# Fitting a nanobody to a ParA family protein

How does a binder grip a surface that mixes oily side chains with charged ones? Burying hydrocarbon is generally favorable, but polar groups that lose their water need new partners. A ParA family protein from Bifidobacterium poses this problem to a 122-residue nanobody.

The target, possibly a single domain: MNDKKNREPMVIALATGKGGSMKTTSAVFLACALVDQSRGEQHVLVADADVQGDAKDWWYRAAELDDPLPFDVMSAAPADIAHLHGINGRLDDPVDWVLIDSAPYGRALDESVNNADLVVIPSSPSRIDLDQAAGVKDLCDRRSVPAAILLCRTEANTTALRDALAWIDDAGIACFETLIPKR

The starting nanobody: QVQLVESGGGSVQPGESLRLSCQASGRNFDLDIMAWYRQAPGKQRELVARINSFGKTHYGDSAWGRFTISRDNTRNTVYLQMTSLNVEDTAVYYCNGRSFFLVIRIFFEEYWGRGTQVTVSS

Backbone model:
């Protein structure tokens, strides 16, 4: 008997203290990484909660270029966020992960954080971005939700990267070992 | 690698209470999300309750208001206090854990106990 249909997925929210492309790029990167690290055995759904639909547009464009993303993207109204843990009861093909590409501010961010099992905080190695990431971490602590920084726009073997990692460690904030390099 | 052993199941009459325990061994679960699931005969397994590493809880629809999940990380134990039990609560109850290796890399581990029977009948 396949119990996966009634098993709750892990819900991860992508949150930044600032708008921009890092959040959606990080959501796609993380979704791909979860599929790749499981060798395709883990299934991922990205909940595109942004009214602009950037993650959904990315999904369509990849399919048009005959390089489709290894996961589905759904548009998610704000009211849907609180029900994402039960989403497998409504899907033909159940998922192990739901990633929320949320709005960057306000009540929509609060709903995403409050309903997440983990918050991923994309940040560049810059001190300004790291200070903003610490603010998001404080929000997650107040909501009793674990959070971790995902470093983006990194360059290997730089002082900036080493200083960022040291700062994150000194701040006591969890950080993914996997980094998203600068293009 | 983590073993979970549930206890505290048994037969009770409607309206009575039970407390289930889940003991972990192998490694501690301080950073894991822990949960109770149940499966009644002929039904699909469903979430009863879960609790994260901060102690934040979430309850399935059937458990809300009647059941309480808690954890004692010093004893590597998760509890489910069940009150106002009724016949529909008859099921095998399973302890579950999910871990995240956030410091090292992106991946997860999920593990289950063997279950403990709860029977509610007149």
């Amino acid at each position: 008997m396949n119990d996966k249909k009634n098993r709750e997925p892990m819900v991860i929210a992508l949150a930044t203290g600032k708008g921009g492309s890092m959040k959606t790029t990080s959501a796609v990167f993380l979704a791909c990484a979860l599929v790749d690290q499981s060798r395709g055995e883990q299934h991922v759904l990205v909940a595109d909660a942004d009214v602009q639909g950037d993650a959904k547009d990315w999904w369509y464009r990849a399919a048009e270029l005959d390089d489709p993303l290894p996961f589905d993207v759904m548009s998610a109204a704000p009211a849907d966020i609180a029900h994402l843990h039960g989403i497998n009861g409504r899907l033909d093909d159940p998922v192990d992960w739901v990633l929320i590409d949320s709005a960057p501010y306000g009540r929509a961010l609060d709903e995403s954080v409050n309903n997440a099992d983990l918050v991923v905080i994309p940040s560049s190695p810059s001190r300004i971005d790291l200070d903003q990431a610490a603010g998001v971490k404080d929000l997650c602590d107040r909501r009793s939700v674990p959070a971790a920084i995902l470093l983006c726009r990194t360059e290997a073997n730089t002082t900036a990267l080493r200083d960022a990692l040291a700062w994150i460690d000194d701040a006591g904030i969890a950080c993914f070992e996997t980094l998203i390099p600068k293009r | 690698q983590v073993q979970l052993v549930e206890s505290g199941g048994g037969s009770v009459q409607p309206g009575e209470s039970l407390r289930l325990s889940c003991q972990a061994s192998g490694r501690n679960f301080d950073l894991d999300i822990m949960a109770w699931y149940r499966q009644a005969p002929g039904k699909q397994r469903e979430l009863v309750a879960r609790i994260n590493s901060f102690g934040k809880t979430h309850y399935g629809d059937s458990a809300w208001g009647r059941f309480t999940i808690s954890r004692d990380n010093t004893r590597n134990t998760v509890y489910l206090q069940m009150t106002s039990l009724n016949v529909e609560d008859t099921a095998v109850y399973y302890c579950n854990g999910r871990s995240f290796f956030l410091v090292i890399r992106i991946f997860f581990e999920e593990y289950w106990g063997r279950g403990t029977q709860v029977t509610v009948s007149s």

All structures and outcomes here come from computation, and none is a laboratory measurement. Numbering runs sequentially along each chain, without an antibody scheme. Mutations are always in the binder, and each design is built on and compared with the incumbent, the best so far.

At the start, the binder's CDR2 loop lies against target residues 143–146, while CDR3 covers the target's Met10, Trp97, Leu118 and Phe176.

## Around CDR2

What does His58→Arg + Phe107→Ser do?

Result: Predicted binding is improved, and this design becomes the incumbent. In CDR2, His58 only grazes the target's Glu8, whereas the longer, positively charged arginine forms a salt bridge with it and rests against the target's His85. CDR3 position 107 stays marginal to the interface. The salt bridge is a plausible cause, though neither mutation is tested alone.

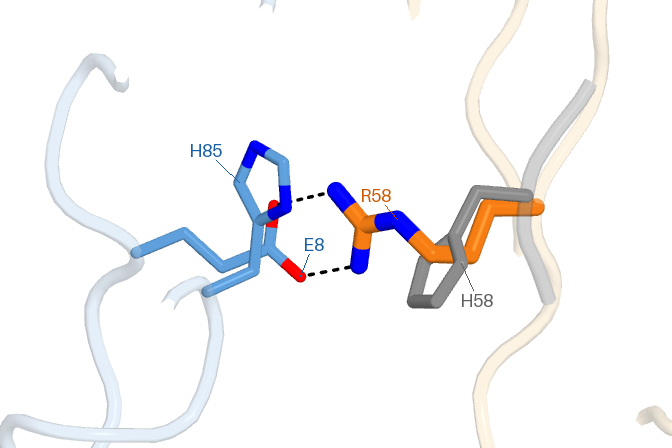
His58→Arg beside the target's Glu8 and His85, with the old side chain gray, the new one orange and target residues blue. Each close-up shows one of several predicted models, with close polar atoms joined by dashes; the text follows the consensus of the predictions, so the two can differ.

How does Phe54→Leu compare?

Result: Predicted binding is essentially unchanged, so the incumbent stays. Leucine covers the same target residues, Ser144, Val145 and Pro146, suggesting that this loop does not require an aromatic partner.

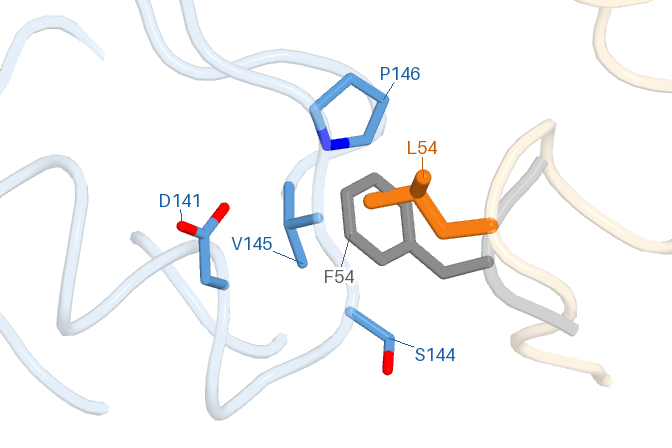
Phe54→Leu with the target's Ser144, Val145 and Pro146.

What happens with Asn52→Tyr + Lys56→Leu?

Result: This is a far poorer predicted binder and is dropped. In the incumbent, Asn52 hydrogen-bonds to the backbone of the target's Ser144, and Lys56 to the target's Asn114. Leucine cannot make such side-chain bonds, and tyrosine is much bulkier than asparagine. The mutant cannot be placed reliably on the target, so its contacts are unknown.

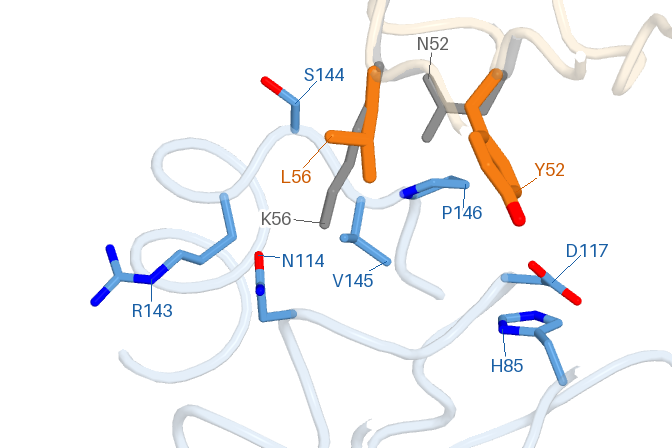
Asn52→Tyr + Lys56→Leu laid onto the earlier design's pose, near the target's Asn114, Asp117 and Ser144.

And Asn52→Phe alone?

Result: Predicted binding is greatly reduced, and Asn52 stays. Again no trustworthy binding arrangement emerges. A ring here is damaging even with Lys56 intact, perhaps through crowding or loss of the bond to the target's backbone.

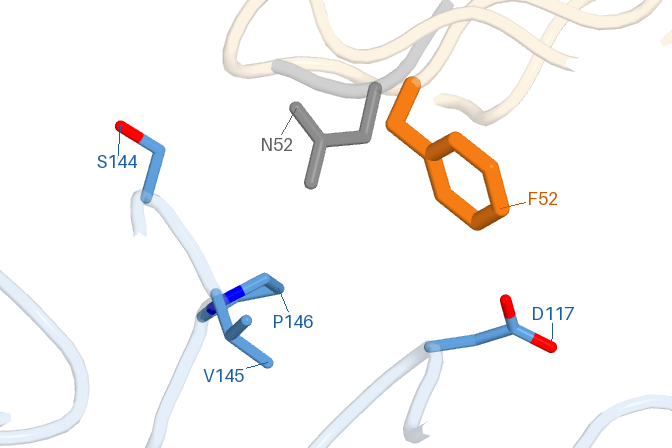
Asn52→Phe near the target's Asp117, Ser144, Val145 and Pro146.

## CDR3 and the target's strands

What does Leu102→Ile change?

Result: Predicted binding is about the same, and leucine is kept. Both isomers lie against the target's Phe176. A backbone hydrogen bond to the target's Glu177 disappears at no evident cost.

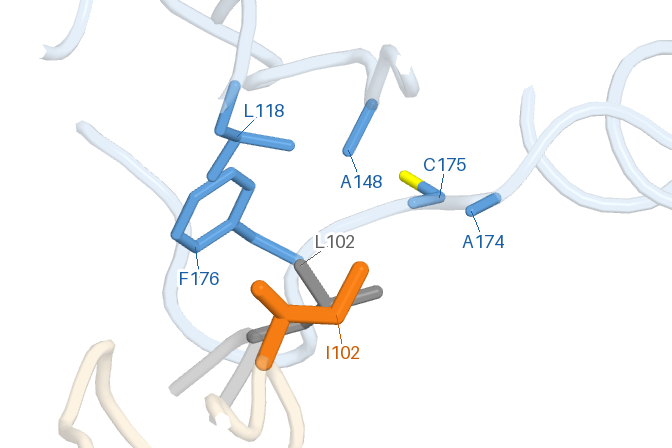
Leu102→Ile beside the target's Leu118, Ala148 and Phe176.

How does Phe54→Leu + Phe100→Ile fare?

Result: It is a better predicted binder and takes over as incumbent. Leu54 preserves the contacts of phenylalanine. Ile100 keeps the target's Met10 and Leu118 and adds its Trp97. Since Phe54→Leu alone made no difference, the gain probably comes from Ile100, whose branched shape may fit this hydrophobic patch more closely.

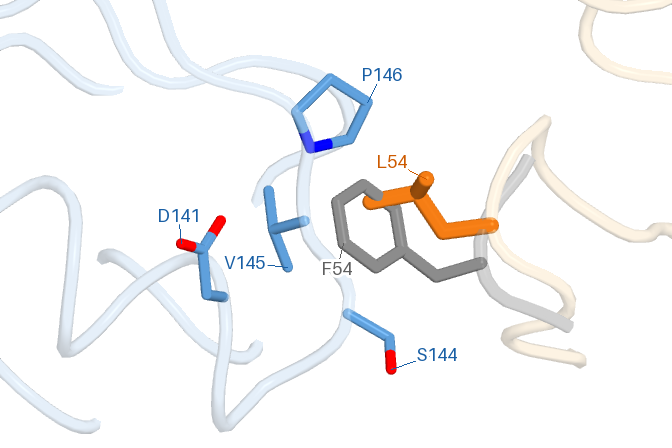
Phe54→Leu against the target's Ser144, Val145 and Pro146.

What follows from Leu102→Val + Glu110→Pro?

Result: Predicted binding is sharply reduced, and neither mutation is retained. The incumbent's Leu102 touches the target's Phe176, and its Glu110 forms a salt bridge with the target's Arg7. Valine has less reach, while proline removes the charge and constrains the backbone. With the mutant's placement uncertain, either or both could be responsible.

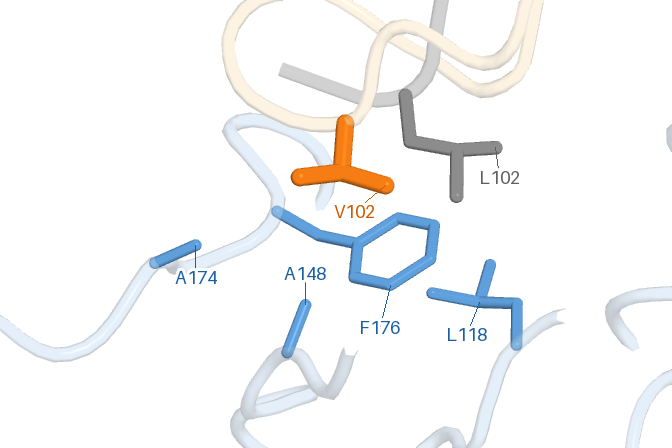
Leu102→Val near the target's Leu118, Ala148 and Phe176.

What about Ile100→Glu?

Result: The design is a poorer predicted binder, so Ile100 remains. Isoleucine nestles among the target's Met10, Trp97 and Leu118, while glutamate only skims the area. A carboxylate probably suits neither this oily surface nor the target's nearby Asp117.

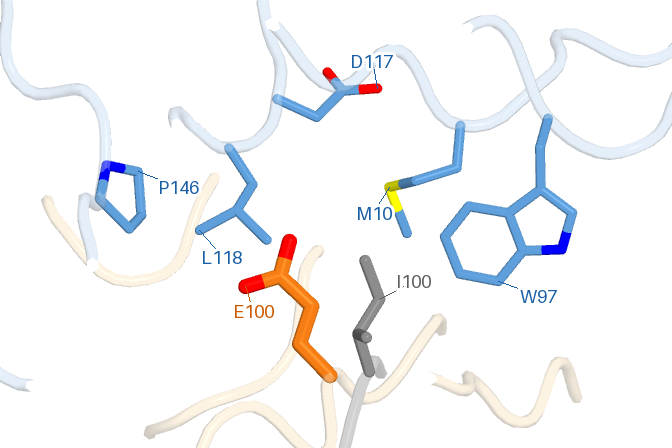
Ile100→Glu with the target's Met10, Trp97, Asp117 and Leu118.

What is the effect of Phe108→Tyr?

Result: Predicted binding is effectively unchanged, and the incumbent holds. The ring stays against the target's Trp97 and trades its Gln42 for Met10. Elsewhere, the binder's Arg50 loses its salt bridge to the target's Glu8. The added hydroxyl finds no evident partner.

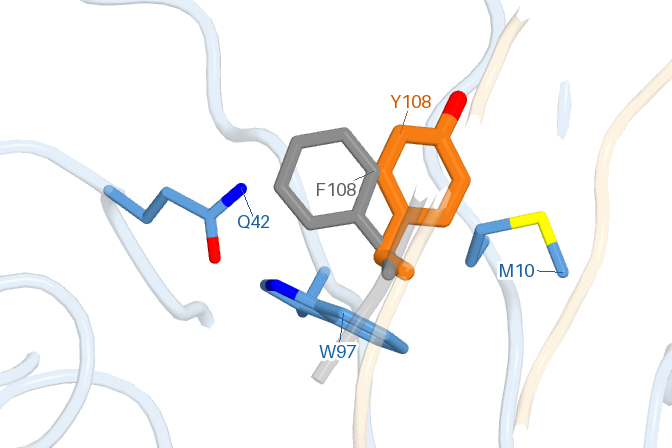
Phe108→Tyr beside the target's Met10, Gln42 and Trp97.

How does Leu102→Arg turn out?

Result: Predicted binding is reduced, and the mutation is discarded. Leucine's contact with the target's Phe176 is lost, and arginine finds no lasting replacement. New contacts by the binder's Ile100 and Ile104 apparently do not compensate. Given that isoleucine is tolerated, position 102 seems to prefer hydrocarbon.

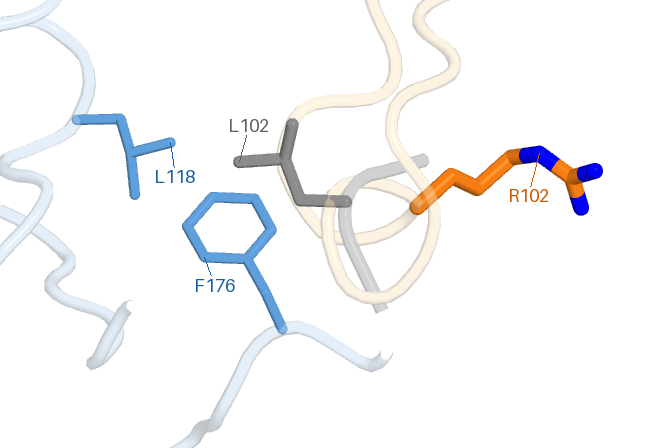
Leu102→Arg near the target's Leu118 and Phe176.

## The middle and flank of CDR3

What does Ile104→Gly do?

Result: Predicted binding is improved, making this the incumbent. Isoleucine merely brushes the target's Glu177, whereas glycine's backbone hydrogen-bonds to the target's Glu177 and Thr178. Without a side chain, the loop may bend more freely and approach more closely.

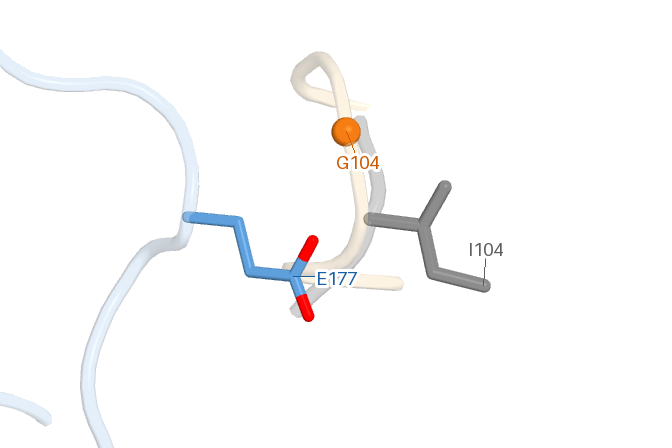
Ile104→Gly beside the target's Glu177.

Where does Phe108→Ile lead?

Result: This is an equivalent predicted binder and is not adopted. Isoleucine keeps the target's Trp97 and adds Met10. Meanwhile, the binder's Arg105 gains a hydrogen bond to the backbone of the target's Gln37, and Ile106 loses contact with the target's Leu30. These shifts may offset one another.

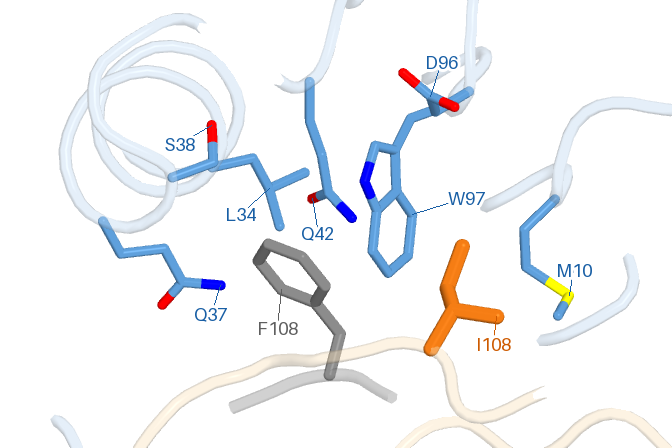
Phe108→Ile among the target's Met10, Leu34, Gln37 and Trp97.

And Phe108→Leu?

Result: Predicted binding is again unchanged, leaving the incumbent in place. Leucine leans on the target's Trp97 as phenylalanine does, so that contact seems not to need a ring.

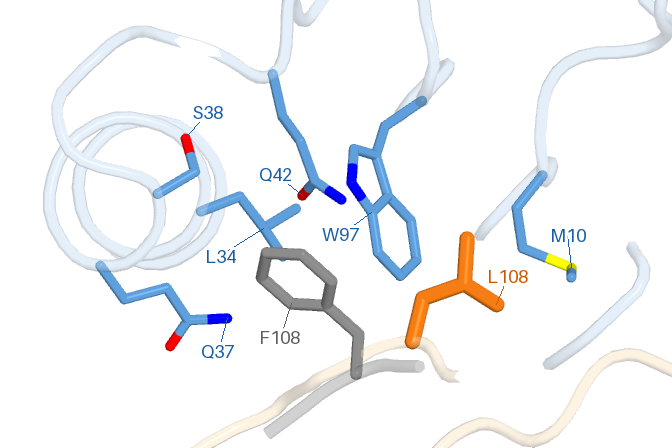
Phe108→Leu with the target's Met10, Gln42 and Trp97.

What comes of Gly104→Tyr?

Result: It is a poorer predicted binder, and glycine stays. The backbone bonds to the target's Glu177 and Thr178 vanish, leaving only a glancing contact with Thr178. Both isoleucine and tyrosine trail glycine, which suggests that bulk hinders the loop here.

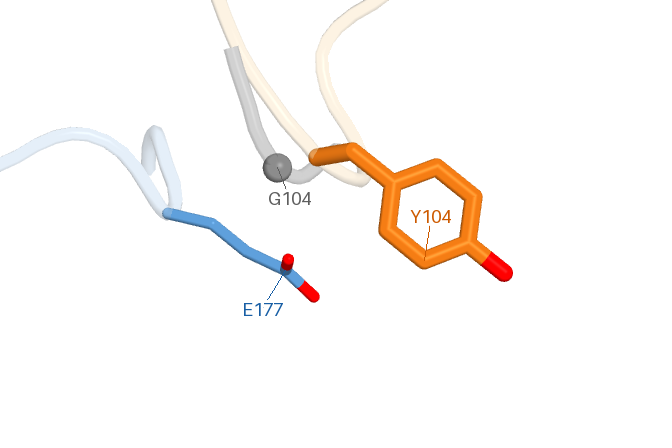
Gly104→Tyr near the target's Glu177.

## The target's N-terminal segment and helical face

How does Ile33→Val + Arg50→Lys perform?

Result: Predicted binding is reduced, so both original residues remain. In CDR1, Ile33 sits against the target's Met10 and Asp117, which the shorter valine scarcely reaches. Ile100 also loses the target's Met10. In CDR2, Lys50 keeps arginine's salt bridge to the target's Asp117 and adds bonds to its Glu8 and His85. Looser packing may outweigh these polar gains, but the two mutations are not tested separately.

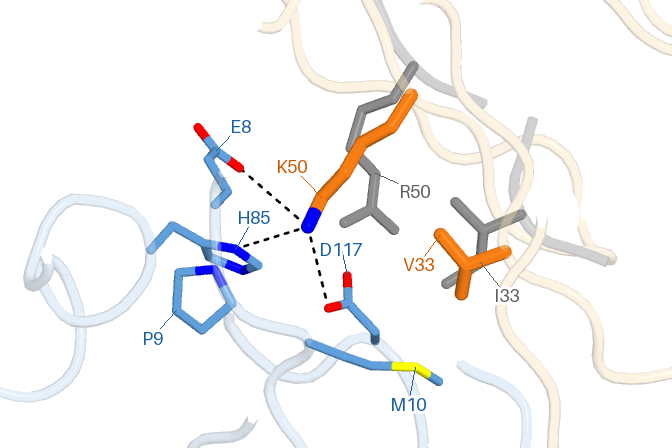
Ile33→Val + Arg50→Lys near the target's Glu8, Met10, His85 and Asp117.

What happens with Phe108→Glu?

Result: This better predicted binder becomes the incumbent. Glutamate keeps phenylalanine's contact with the target's Trp97, adds Met10, and forms a salt bridge with the target's Arg7. Tyrosine and isoleucine also reach Met10 without benefit, so the charge pair is the likelier explanation. Unlike Glu100, this carboxylate has a positive partner.

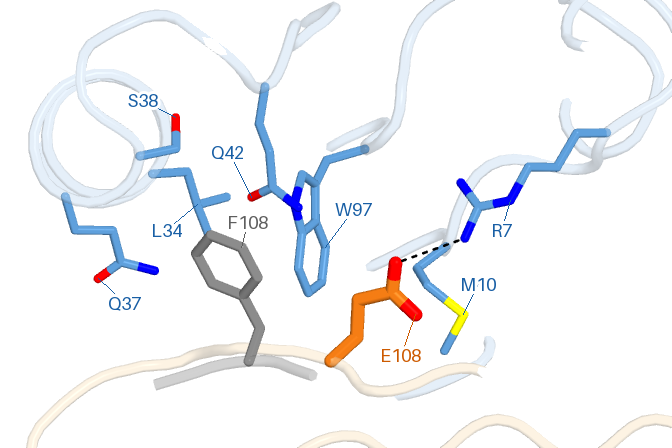
Phe108→Glu with the target's Arg7, Met10 and Trp97.

What does Arg105→Val bring?

Result: Predicted binding is improved, and the mutation is carried forward. Arginine rests against the target's Gln37, while valine touches that residue and also the target's Phe29, Ala33 and Thr178. The binder's Val103 gains contact with the target's Glu177. A compact, nonpolar side chain appears to settle more snugly against this helix.

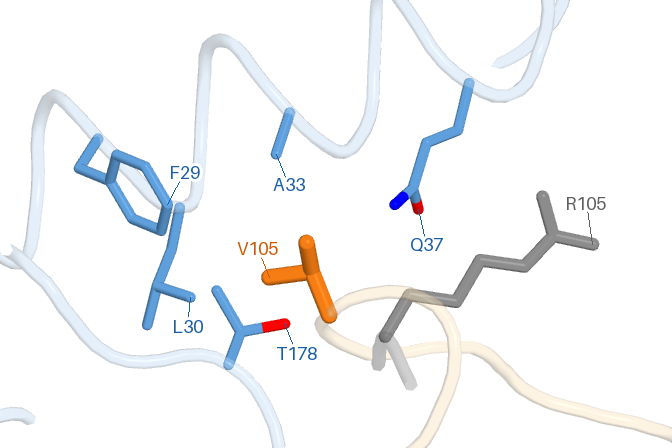
Arg105→Val among the target's Phe29, Ala33, Gln37 and Thr178.

## The whole interface

The best design carries Phe54→Leu + His58→Arg + Phe100→Ile + Ile104→Gly + Arg105→Val + Phe107→Ser + Phe108→Glu. It is a far better predicted binder than the start, with a confidently modelled interface.

Its sequence: QVQLVESGGGSVQPGESLRLSCQASGRNFDLDIMAWYRQAPGKQRELVARINSLGKTRYGDSAWGRFTISRDNTRNTVYLQMTSLNVEDTAVYYCNGRSIFLVGVISEEEYWGRGTQVTVSS

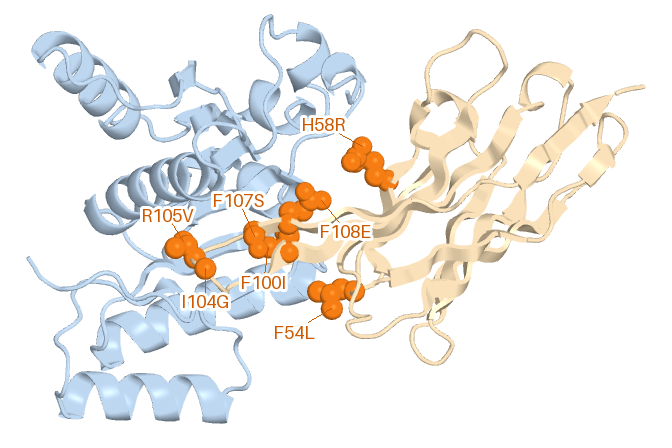
The final complex, with the target pale blue, the binder pale orange and side chains that differ from the start as orange spheres.

## What this target wants

The predictions favor a hydrophobic CDR3 core: Ile100 against the target's Met10 and Leu118, leucine or isoleucine at 102 against its Phe176, and Val105 against its Phe29 and Ala33. The binder's Ile106, never varied, covers the target's Leu34, Trp97 and Phe176. Glycine is preferred at 104, although its backbone partner shifts to the target's Gln37 in the final model.

Around that core, they favor matched charges: binder Glu108 and Glu110 facing the target's Arg7, Arg58 facing its Glu8, and Arg50 facing its Asp117. In CDR2, Asn52 and Lys56 supply hydrogen bonds, and position 54 accepts leucine or phenylalanine.

They disfavor aromatic rings at binder position 52, glutamate at 100, arginine at 102 and bulk at 104. The combinations Leu102→Val + Glu110→Pro and Ile33→Val + Arg50→Lys are also predicted to weaken binding, though which member of each pair is responsible remains open.